# Mutating a minibinder against a Burkholderiaceae type VI secretion protein

Target, a type VI secretion protein or one domain of it: MLLGFGGNRVAWSGLALVASRDANDDSPIAVDLVFVSDDAMLARVSGLSSAQWFDTRSDLAATFPKSVRYLSWEIVPGQRIEVPAAALRGPRAAAAFVFANYASPGAHRVRLQQFSGRPALMLEGRTFTVSTTP

Starting binder, a 69-residue minibinder: MSAKVIVYEKDGFIYFRVEVNGNSSLQEAPSSDREEIIRLYRKRAEDLRERGEEEQYEVVMAIIEALEQ

Predicted complex (target, then binder):
Amino acid sequence: MLLGFGGNRVAWSGLALVASRDANDDSPIAVDLVFVSDDAMLARVSGLSSAQWFDTRSDLAATFPKSVRYLSWEIVPGQRIEVPAAALRGPRAAAAFVFANYASPGAHRVRLQQFSGRPALMLEGRTFTVSTTP
Amino acid sequence: MSAKVIVYEKDGFIYFRVEVNGNSSLQEAPSSDREEIIRLYRKRAEDLRERGEEEQYEVVMAIIEALEQ
């Protein structure tokens, strides 16, 4: 991974979360956008499933407040959430991950490769995808 | 943690403007029926409280309170 001076500037123009009517067996989903700011935390978060992230996020952020931070939303099936650019701004980051707290097993984790454009999280039955428009 | 919610209706849809610690989002409600929304969110709030998810619980309760006004 290549880092700029102190990481990547967070330059997304917004974020959309869209949950299908059958998402997560008709149950709400917690979604976290996670920023890591050093290589050690990057390696650690890269190895977590969504269940592990949600079980440990409070302790992890309290213990390493300069290395990890996150934004959280609760989305119900059939709902759409629009997050403005201002809510996404913050310190430069080495990497960003999305975790979606599905009940089904799995990593349910996506690393965002770009810090610009407008990502959209499409939450479906047992998986989610991310697409980004310029 | 501070959570502020404004509920409004437009073109037959219900929206929540949610602000958590100064960070805003616009949420389209999953239904146009206020009573159905309240029922769904109360069930979610109970689940969050049982799991100890205090921040998310407070946000969901703020939405419910705004819907009940």

The site centered on the target's strands around Glu74 and Gln79 to Val83. The binder's third strand paired with this sheet through backbone hydrogen bonds, Leu26 to target Glu82 and Glu28 to target Arg80. Its helices faced target Pro28, Glu74 and Val76.

All structures and effects described here came from computational prediction, and no binding was measured. Each trial mutated the best binder so far, called the parent sequence, and was compared with it.

## Trial 1: N23D

Asn23, on the binder's third strand, rested against target Ala87. With aspartate there, predicted affinity decreased sharply, and the complex could not be modelled reliably. The two side chains are similar in shape, so the negative charge may have been the problem.

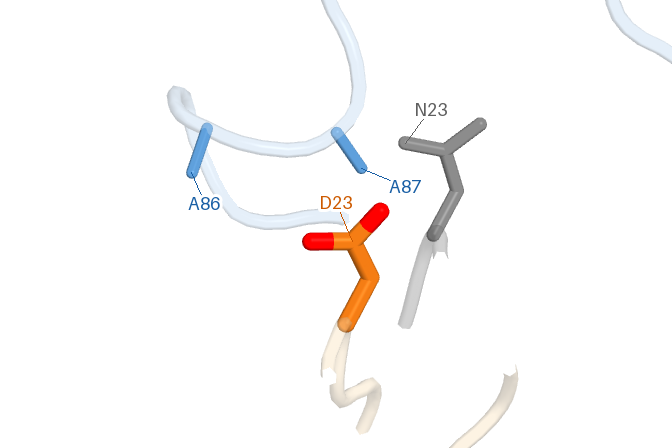
N23D near target Ala86 and Ala87, with the old side chain gray, the new one orange and target residues blue. Each close-up shows one of several predicted models, with close polar atoms joined by dashes; the text follows the consensus of the predictions, so the two can differ.

## Trial 2: L26I + R44Y

Binder Leu26 shared a backbone hydrogen bond with target Glu82, while Arg44, on the first helix, touched target Pro28 and formed a salt bridge with Glu74. The pair brought a large decrease in predicted affinity and left the binding mode uncertain. Tyrosine cannot replace that salt bridge, a plausible cause, although L26I may have contributed.

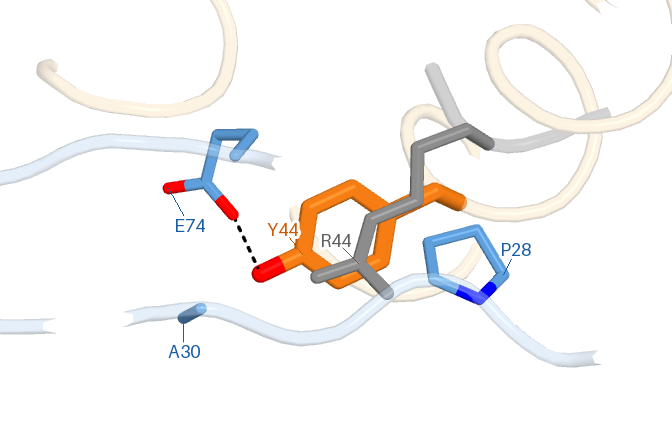
R44Y beside target Pro28, Ala30 and Glu74.

## Trial 3: Q56L

Gln56, on the binder's second helix, lay against target Glu74. Predicted affinity decreased steeply with leucine, and no dependable pose emerged. This spot beside a carboxylate may suit a polar side chain better.

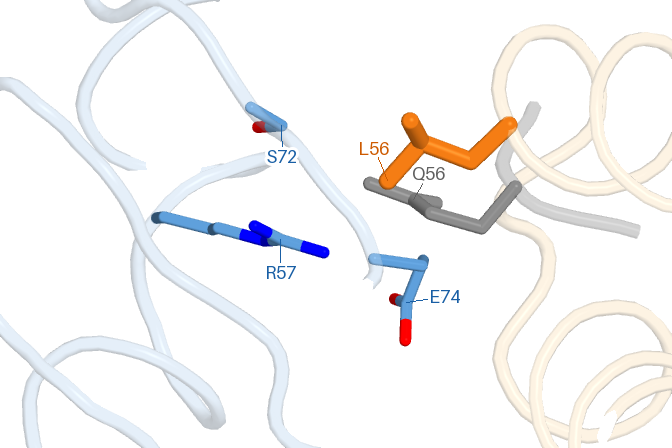
Q56L with target Arg57, Ser72 and Glu74.

## Trial 4: V60L

Val60, further along that helix, had no consistent contact with the target. Leucine increased predicted affinity greatly, and this variant became the parent sequence.

Leu60 reached target Glu74, probably because its extra carbon spanned a gap that valine left open. Binder Asp33 gained a salt bridge with target Arg21, Leu40 met target Pro28, and Gln27 settled against target Gln79. Binder Pro30 and Gln56 lost their contacts with target Val76 and Glu74, respectively.

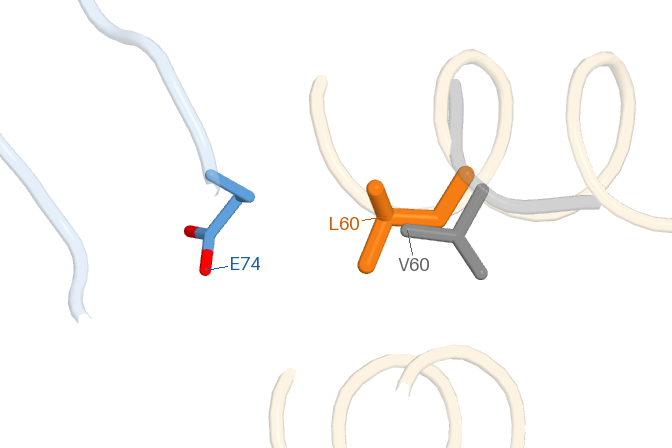
V60L next to target Glu74.

## Trial 5: F16L + L40I

Phe16, on the binder's second strand, only grazed target Gln79, whereas Leu40, on the first helix, sat against target Pro28 and Val76. Predicted affinity decreased heavily, with no reliable placement of the binder. Isoleucine branches closer to the backbone and may have fitted that nonpolar patch poorly, but the two mutations could not be separated.

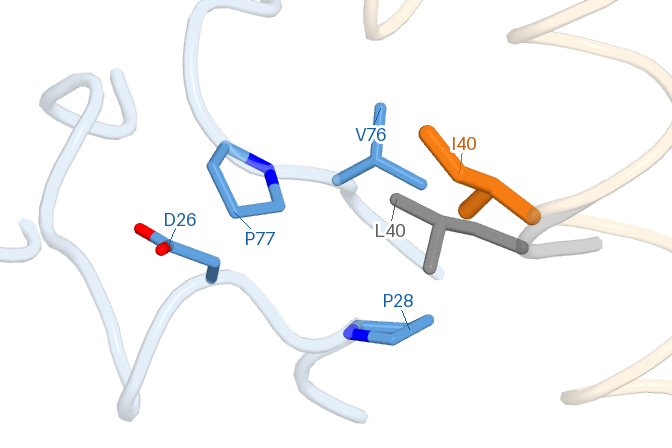
L40I, overlaid on the parent's pose, with target Asp26, Pro28, Val76 and Pro77.

## Trial 6: F16W + L40I

Tryptophan replaced binder Phe16 at the fringe of target Gln79, and isoleucine again replaced Leu40 over target Pro28 and Val76. The result was a large decrease in predicted affinity and an unresolved pose. Suspicion fell on the shared L40I, though both substitutions at position 16 could also have been harmful.

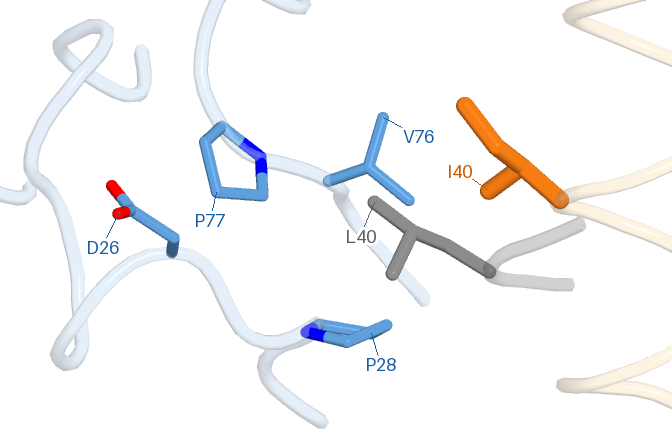
L40I among target Asp26, Pro28, Val76 and Pro77.

## Trial 7: L40K

Binder Leu40, the partner of target Pro28 and Val76, was changed alone to lysine. Predicted affinity decreased markedly, and the model found no convincing arrangement. A flexible, charged side chain was probably a poor cover for two nonpolar residues.

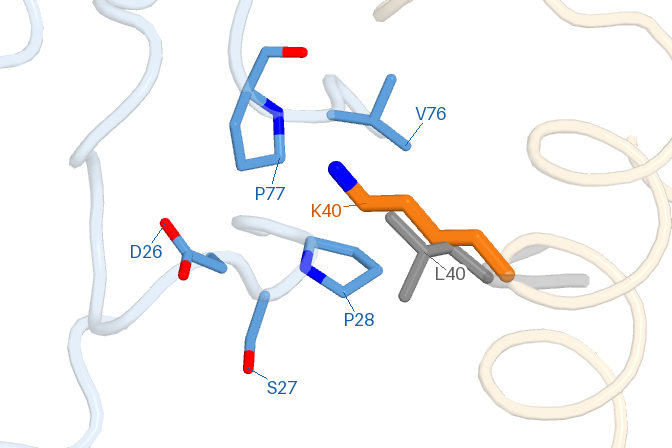
L40K, overlaid on the parent's pose, with target Asp26, Pro28, Val76 and Pro77.

## Trial 8: R44N

Binder Arg44 lay along target Pro28 and Glu74 and paired with the latter's charge. Asparagine caused a steep decrease in predicted affinity, leaving the pose in doubt. Like the earlier tyrosine it is neutral, which suggested that the salt bridge mattered.

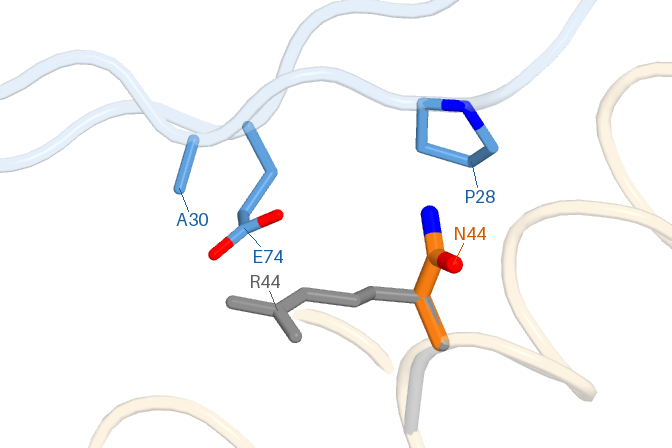
R44N, overlaid on the parent's pose, with target Pro28, Ala30 and Glu74.

## Trial 9: L40M

Methionine, nonpolar but unbranched, took the place of binder Leu40 against target Pro28 and Val76. Predicted affinity decreased substantially.

Met40 kept Val76 but lost Pro28. Binder Pro30 regained target Val76, but Asp33 lost its salt bridge, Gln27 its packing against target Gln79, and Tyr41 its hydrogen bond to the backbone of target Glu74. Leucine's shape, beyond its hydrophobicity, appeared to matter.

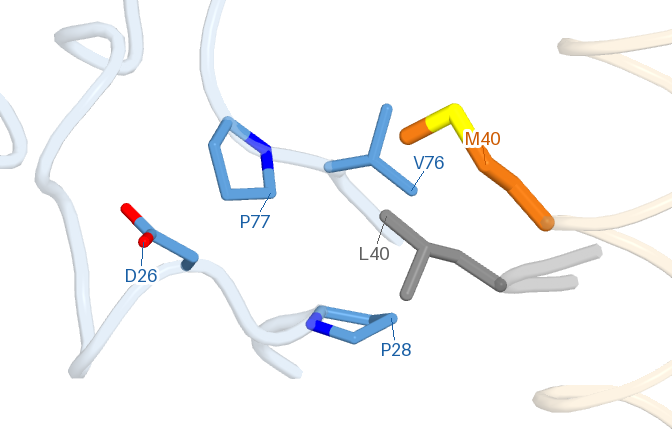
L40M facing target Asp26, Pro28, Val76 and Pro77.

## Trial 10: P30T

Binder Pro30, on the third strand, only brushed target Arg21 and Gly78. A large decrease in predicted affinity followed the change to threonine, and no pose could be trusted. Such light contacts did not explain it; proline may have been holding the backbone in shape.

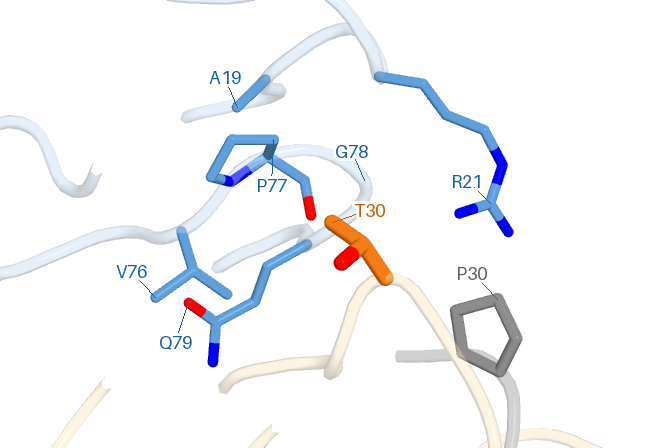
P30T, overlaid on the parent's pose, near target Arg21, Val76, Gly78 and Gln79.

## Trial 11: Q27E + A29R

On the same strand, binder Gln27 hydrogen-bonded to target Gln79 and leaned on it and Ile81, while Ala29 skimmed target Gly78. Together the mutations decreased predicted affinity severely, and the binder's position became uncertain. A charge beside Ile81 or a bulky arginine near Gly78 could each have disturbed the strand pairing.

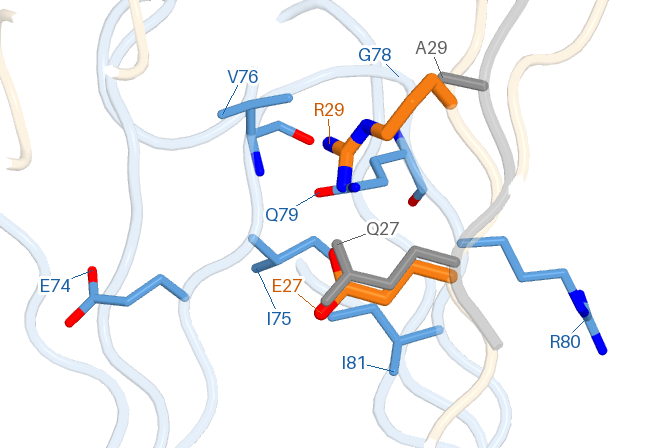
Q27E + A29R, overlaid on the parent's pose, with target Gly78, Gln79, Arg80 and Ile81.

## Trial 12: L40F + Y41E

Binder Leu40 covered target Pro28 and Val76. Its neighbor Tyr41 lay against target Glu74 and Val76, hydrogen-bonding to the Glu74 backbone and to Gln79. Predicted affinity decreased greatly, without a credible pose. Glutamate removed a ring and put like charges close together, and phenylalanine may have been too large; either could have been responsible.

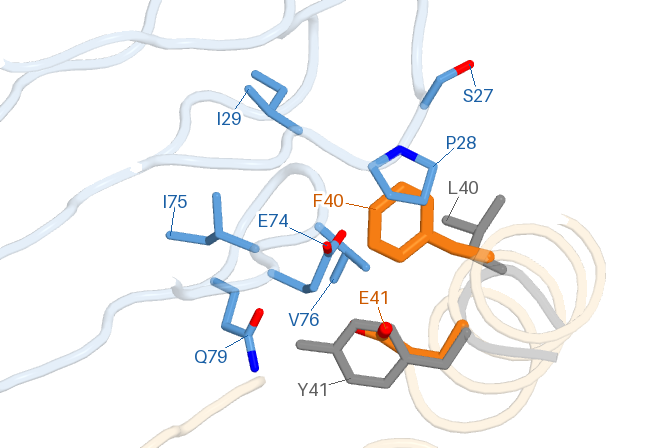
L40F + Y41E, overlaid on the parent's pose, with target Pro28, Glu74, Val76 and Gln79.

## Trial 13: L48F

Leu48, on the binder's first helix, made only glancing contact with target Glu74. Phenylalanine produced a large decrease in predicted affinity. The ring did press against Glu74, but the binder shifted and its Gln27 lost packing against target Gln79. The added bulk seemed to displace the rest of the interface.

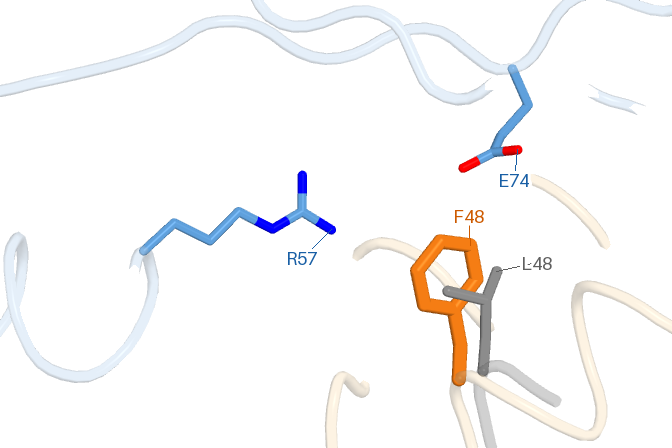
L48F near target Arg57 and Glu74.

## Trial 14: L40F + L60Y

Aromatic residues replaced two binder leucines, Leu40 over target Pro28 and Val76, and Leu60 against target Glu74. Predicted affinity decreased strongly, and the complex was poorly defined. Crowding was a reasonable guess, but neither ring was tested alone.

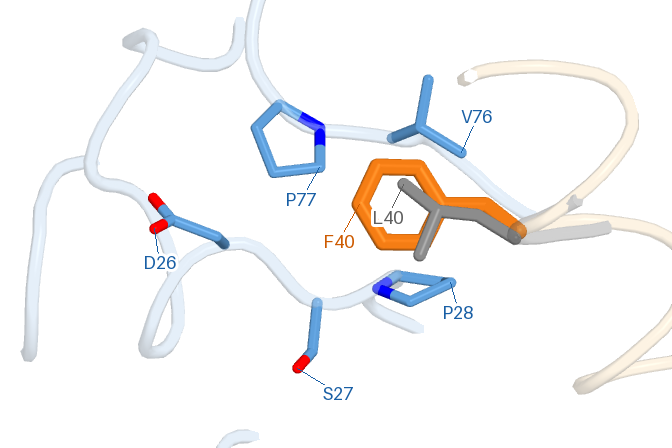
L40F, overlaid on the parent's pose, with target Asp26, Pro28, Val76 and Pro77.

## Trial 15: S25P + L40K

Binder Ser25, on the third strand, touched target Val83, and Leu40 touched target Pro28 and Val76. The combination decreased predicted affinity by a wide margin and gave no reliable pose. L40K had done the same alone, so little could be learned about the proline.

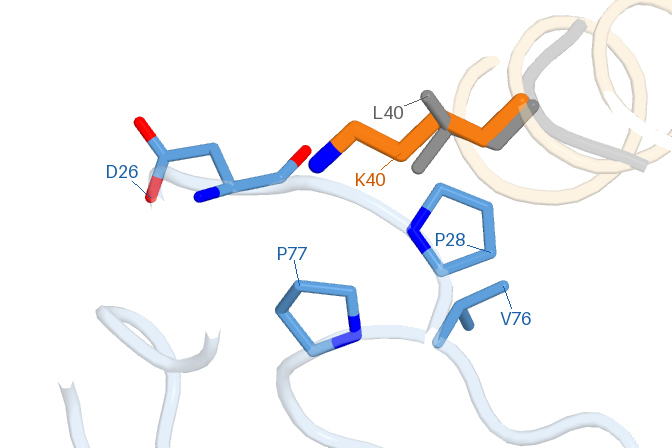
L40K, overlaid on the parent's pose, beside target Asp26, Pro28, Val76 and Pro77.

## Trial 16: F16Y + Q27Y

Binder Phe16 sat just within reach of target Gln79, and Gln27 hydrogen-bonded to that residue while lying against it and Ile81. With two tyrosines, predicted affinity increased, and both were carried into the new parent sequence.

Tyr16 now supplied a hydrogen bond to Gln79, and Tyr27 rested on Ile81. This division of polar and nonpolar roles may explain the gain, though neither mutation was isolated. Binder Glu28, Pro30 and Leu48 gained contacts with target Gln79, Val76 and Glu74, respectively. The Asp33 salt bridge, Leu40's contact with target Pro28 and Tyr41's bond to the Glu74 backbone dropped out.

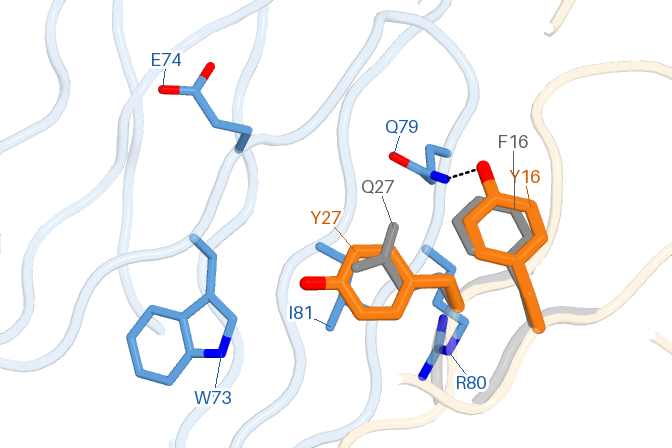
F16Y + Q27Y with target Trp73, Gln79, Arg80 and Ile81.

## Trial 17: S25P + E53Q

Binder Ser25 lay against target Val83, and Glu53, in a loop, formed a salt bridge with target Arg57. There was a sharp decrease in predicted affinity, and the binding mode was unclear. Proline lacks the backbone NH that strands use for pairing, and glutamine gives up the charge, so either could have been the cause.

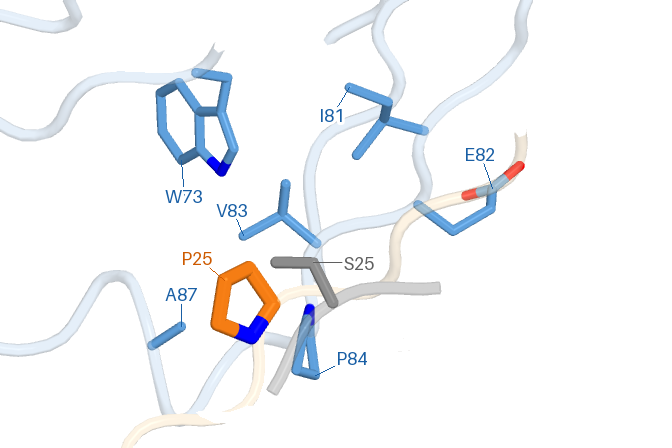
S25P, overlaid on the parent's pose, near target Trp73, Ile81, Val83 and Ala87.

## Trial 18: K4E

Lys4, on the binder's first strand, had no lasting contact with the target. Reversing its charge increased predicted affinity, and the mutation joined the parent sequence.

Glu4 made no steady contact either, so any effect was presumably indirect. Binder Ser25 traded target Val83 for a hydrogen bond to Trp73, Tyr27 reached target Gln79, and Asp33 recovered its salt bridge with target Arg21. Binder Glu28 lost its bond to target Gln79 and its packing against Arg80.

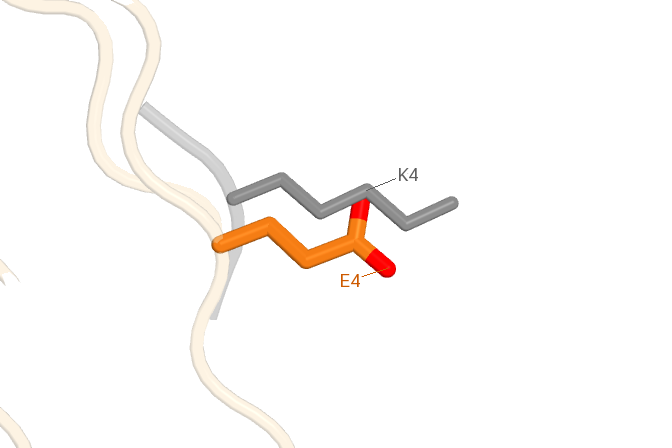
K4E, with no target residue close enough to be drawn.

## Trial 19: N23K + L26F

Binder Asn23 touched target Ala87, and Leu26 was hydrogen-bonded through its backbone to target Glu82. Predicted affinity was essentially unchanged, and the parent sequence was retained.

Lys23 still touched Ala87, while Phe26 kept the backbone bond and reached target Pro84. That gain may have been offset, since binder Tyr27 lost target Gln79 and Tyr41 lost its contacts with target Glu74.

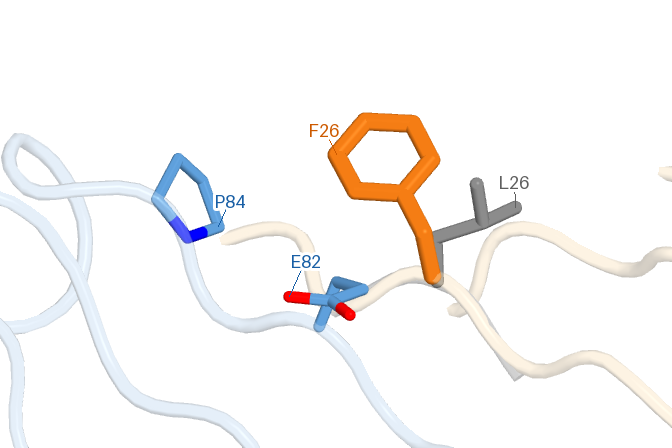
L26F beside target Glu82 and Pro84.

## The final design

The best design carried K4E + F16Y + Q27Y + V60L. Its predicted affinity was greatly increased over the start, and its interface was modelled with confidence.

Final sequence: MSAEVIVYEKDGFIYYRVEVNGNSSLYEAPSSDREEIIRLYRKRAEDLRERGEEEQYEVLMAIIEALEQ

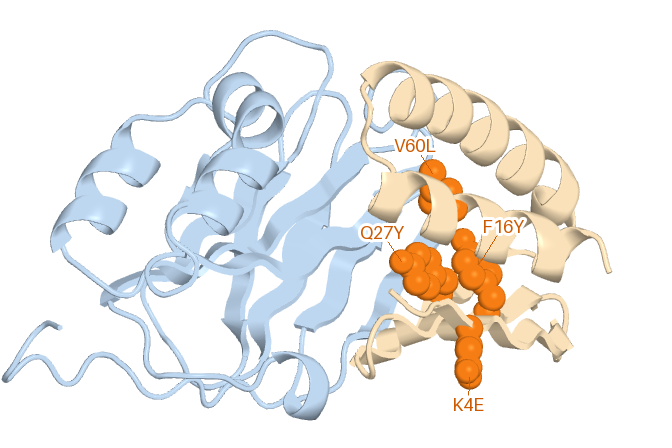
The final complex, with the target pale blue, the binder pale orange and the mutated side chains as orange spheres.

## What this target wants

The predictions favored a binder strand paired with target Arg80 and Glu82, with tyrosines at binder positions 16 and 27 to hydrogen-bond to target Gln79 and cover Ile81. Around target Glu74, they favored Arg44 for charge, Tyr41 for its ring and hydrogen bond, polar Gln56, and leucine at position 60 for reach. The nonpolar patch of target Pro28 and Val76 was best served by binder Leu40, supported by Ile37. At the edges, binder Asp33 and Glu53 paired with target Arg21 and Arg57, and glutamate was preferred to lysine at position 4, away from the interface.

The predictions argued against replacing binder Leu40, Arg44 or Pro30, and against aspartate at 23, leucine at 56 or phenylalanine at 48. Proline at 25, glutamate at 27 or 41 and tyrosine at 60 also fared badly, but were seen only alongside other mutations.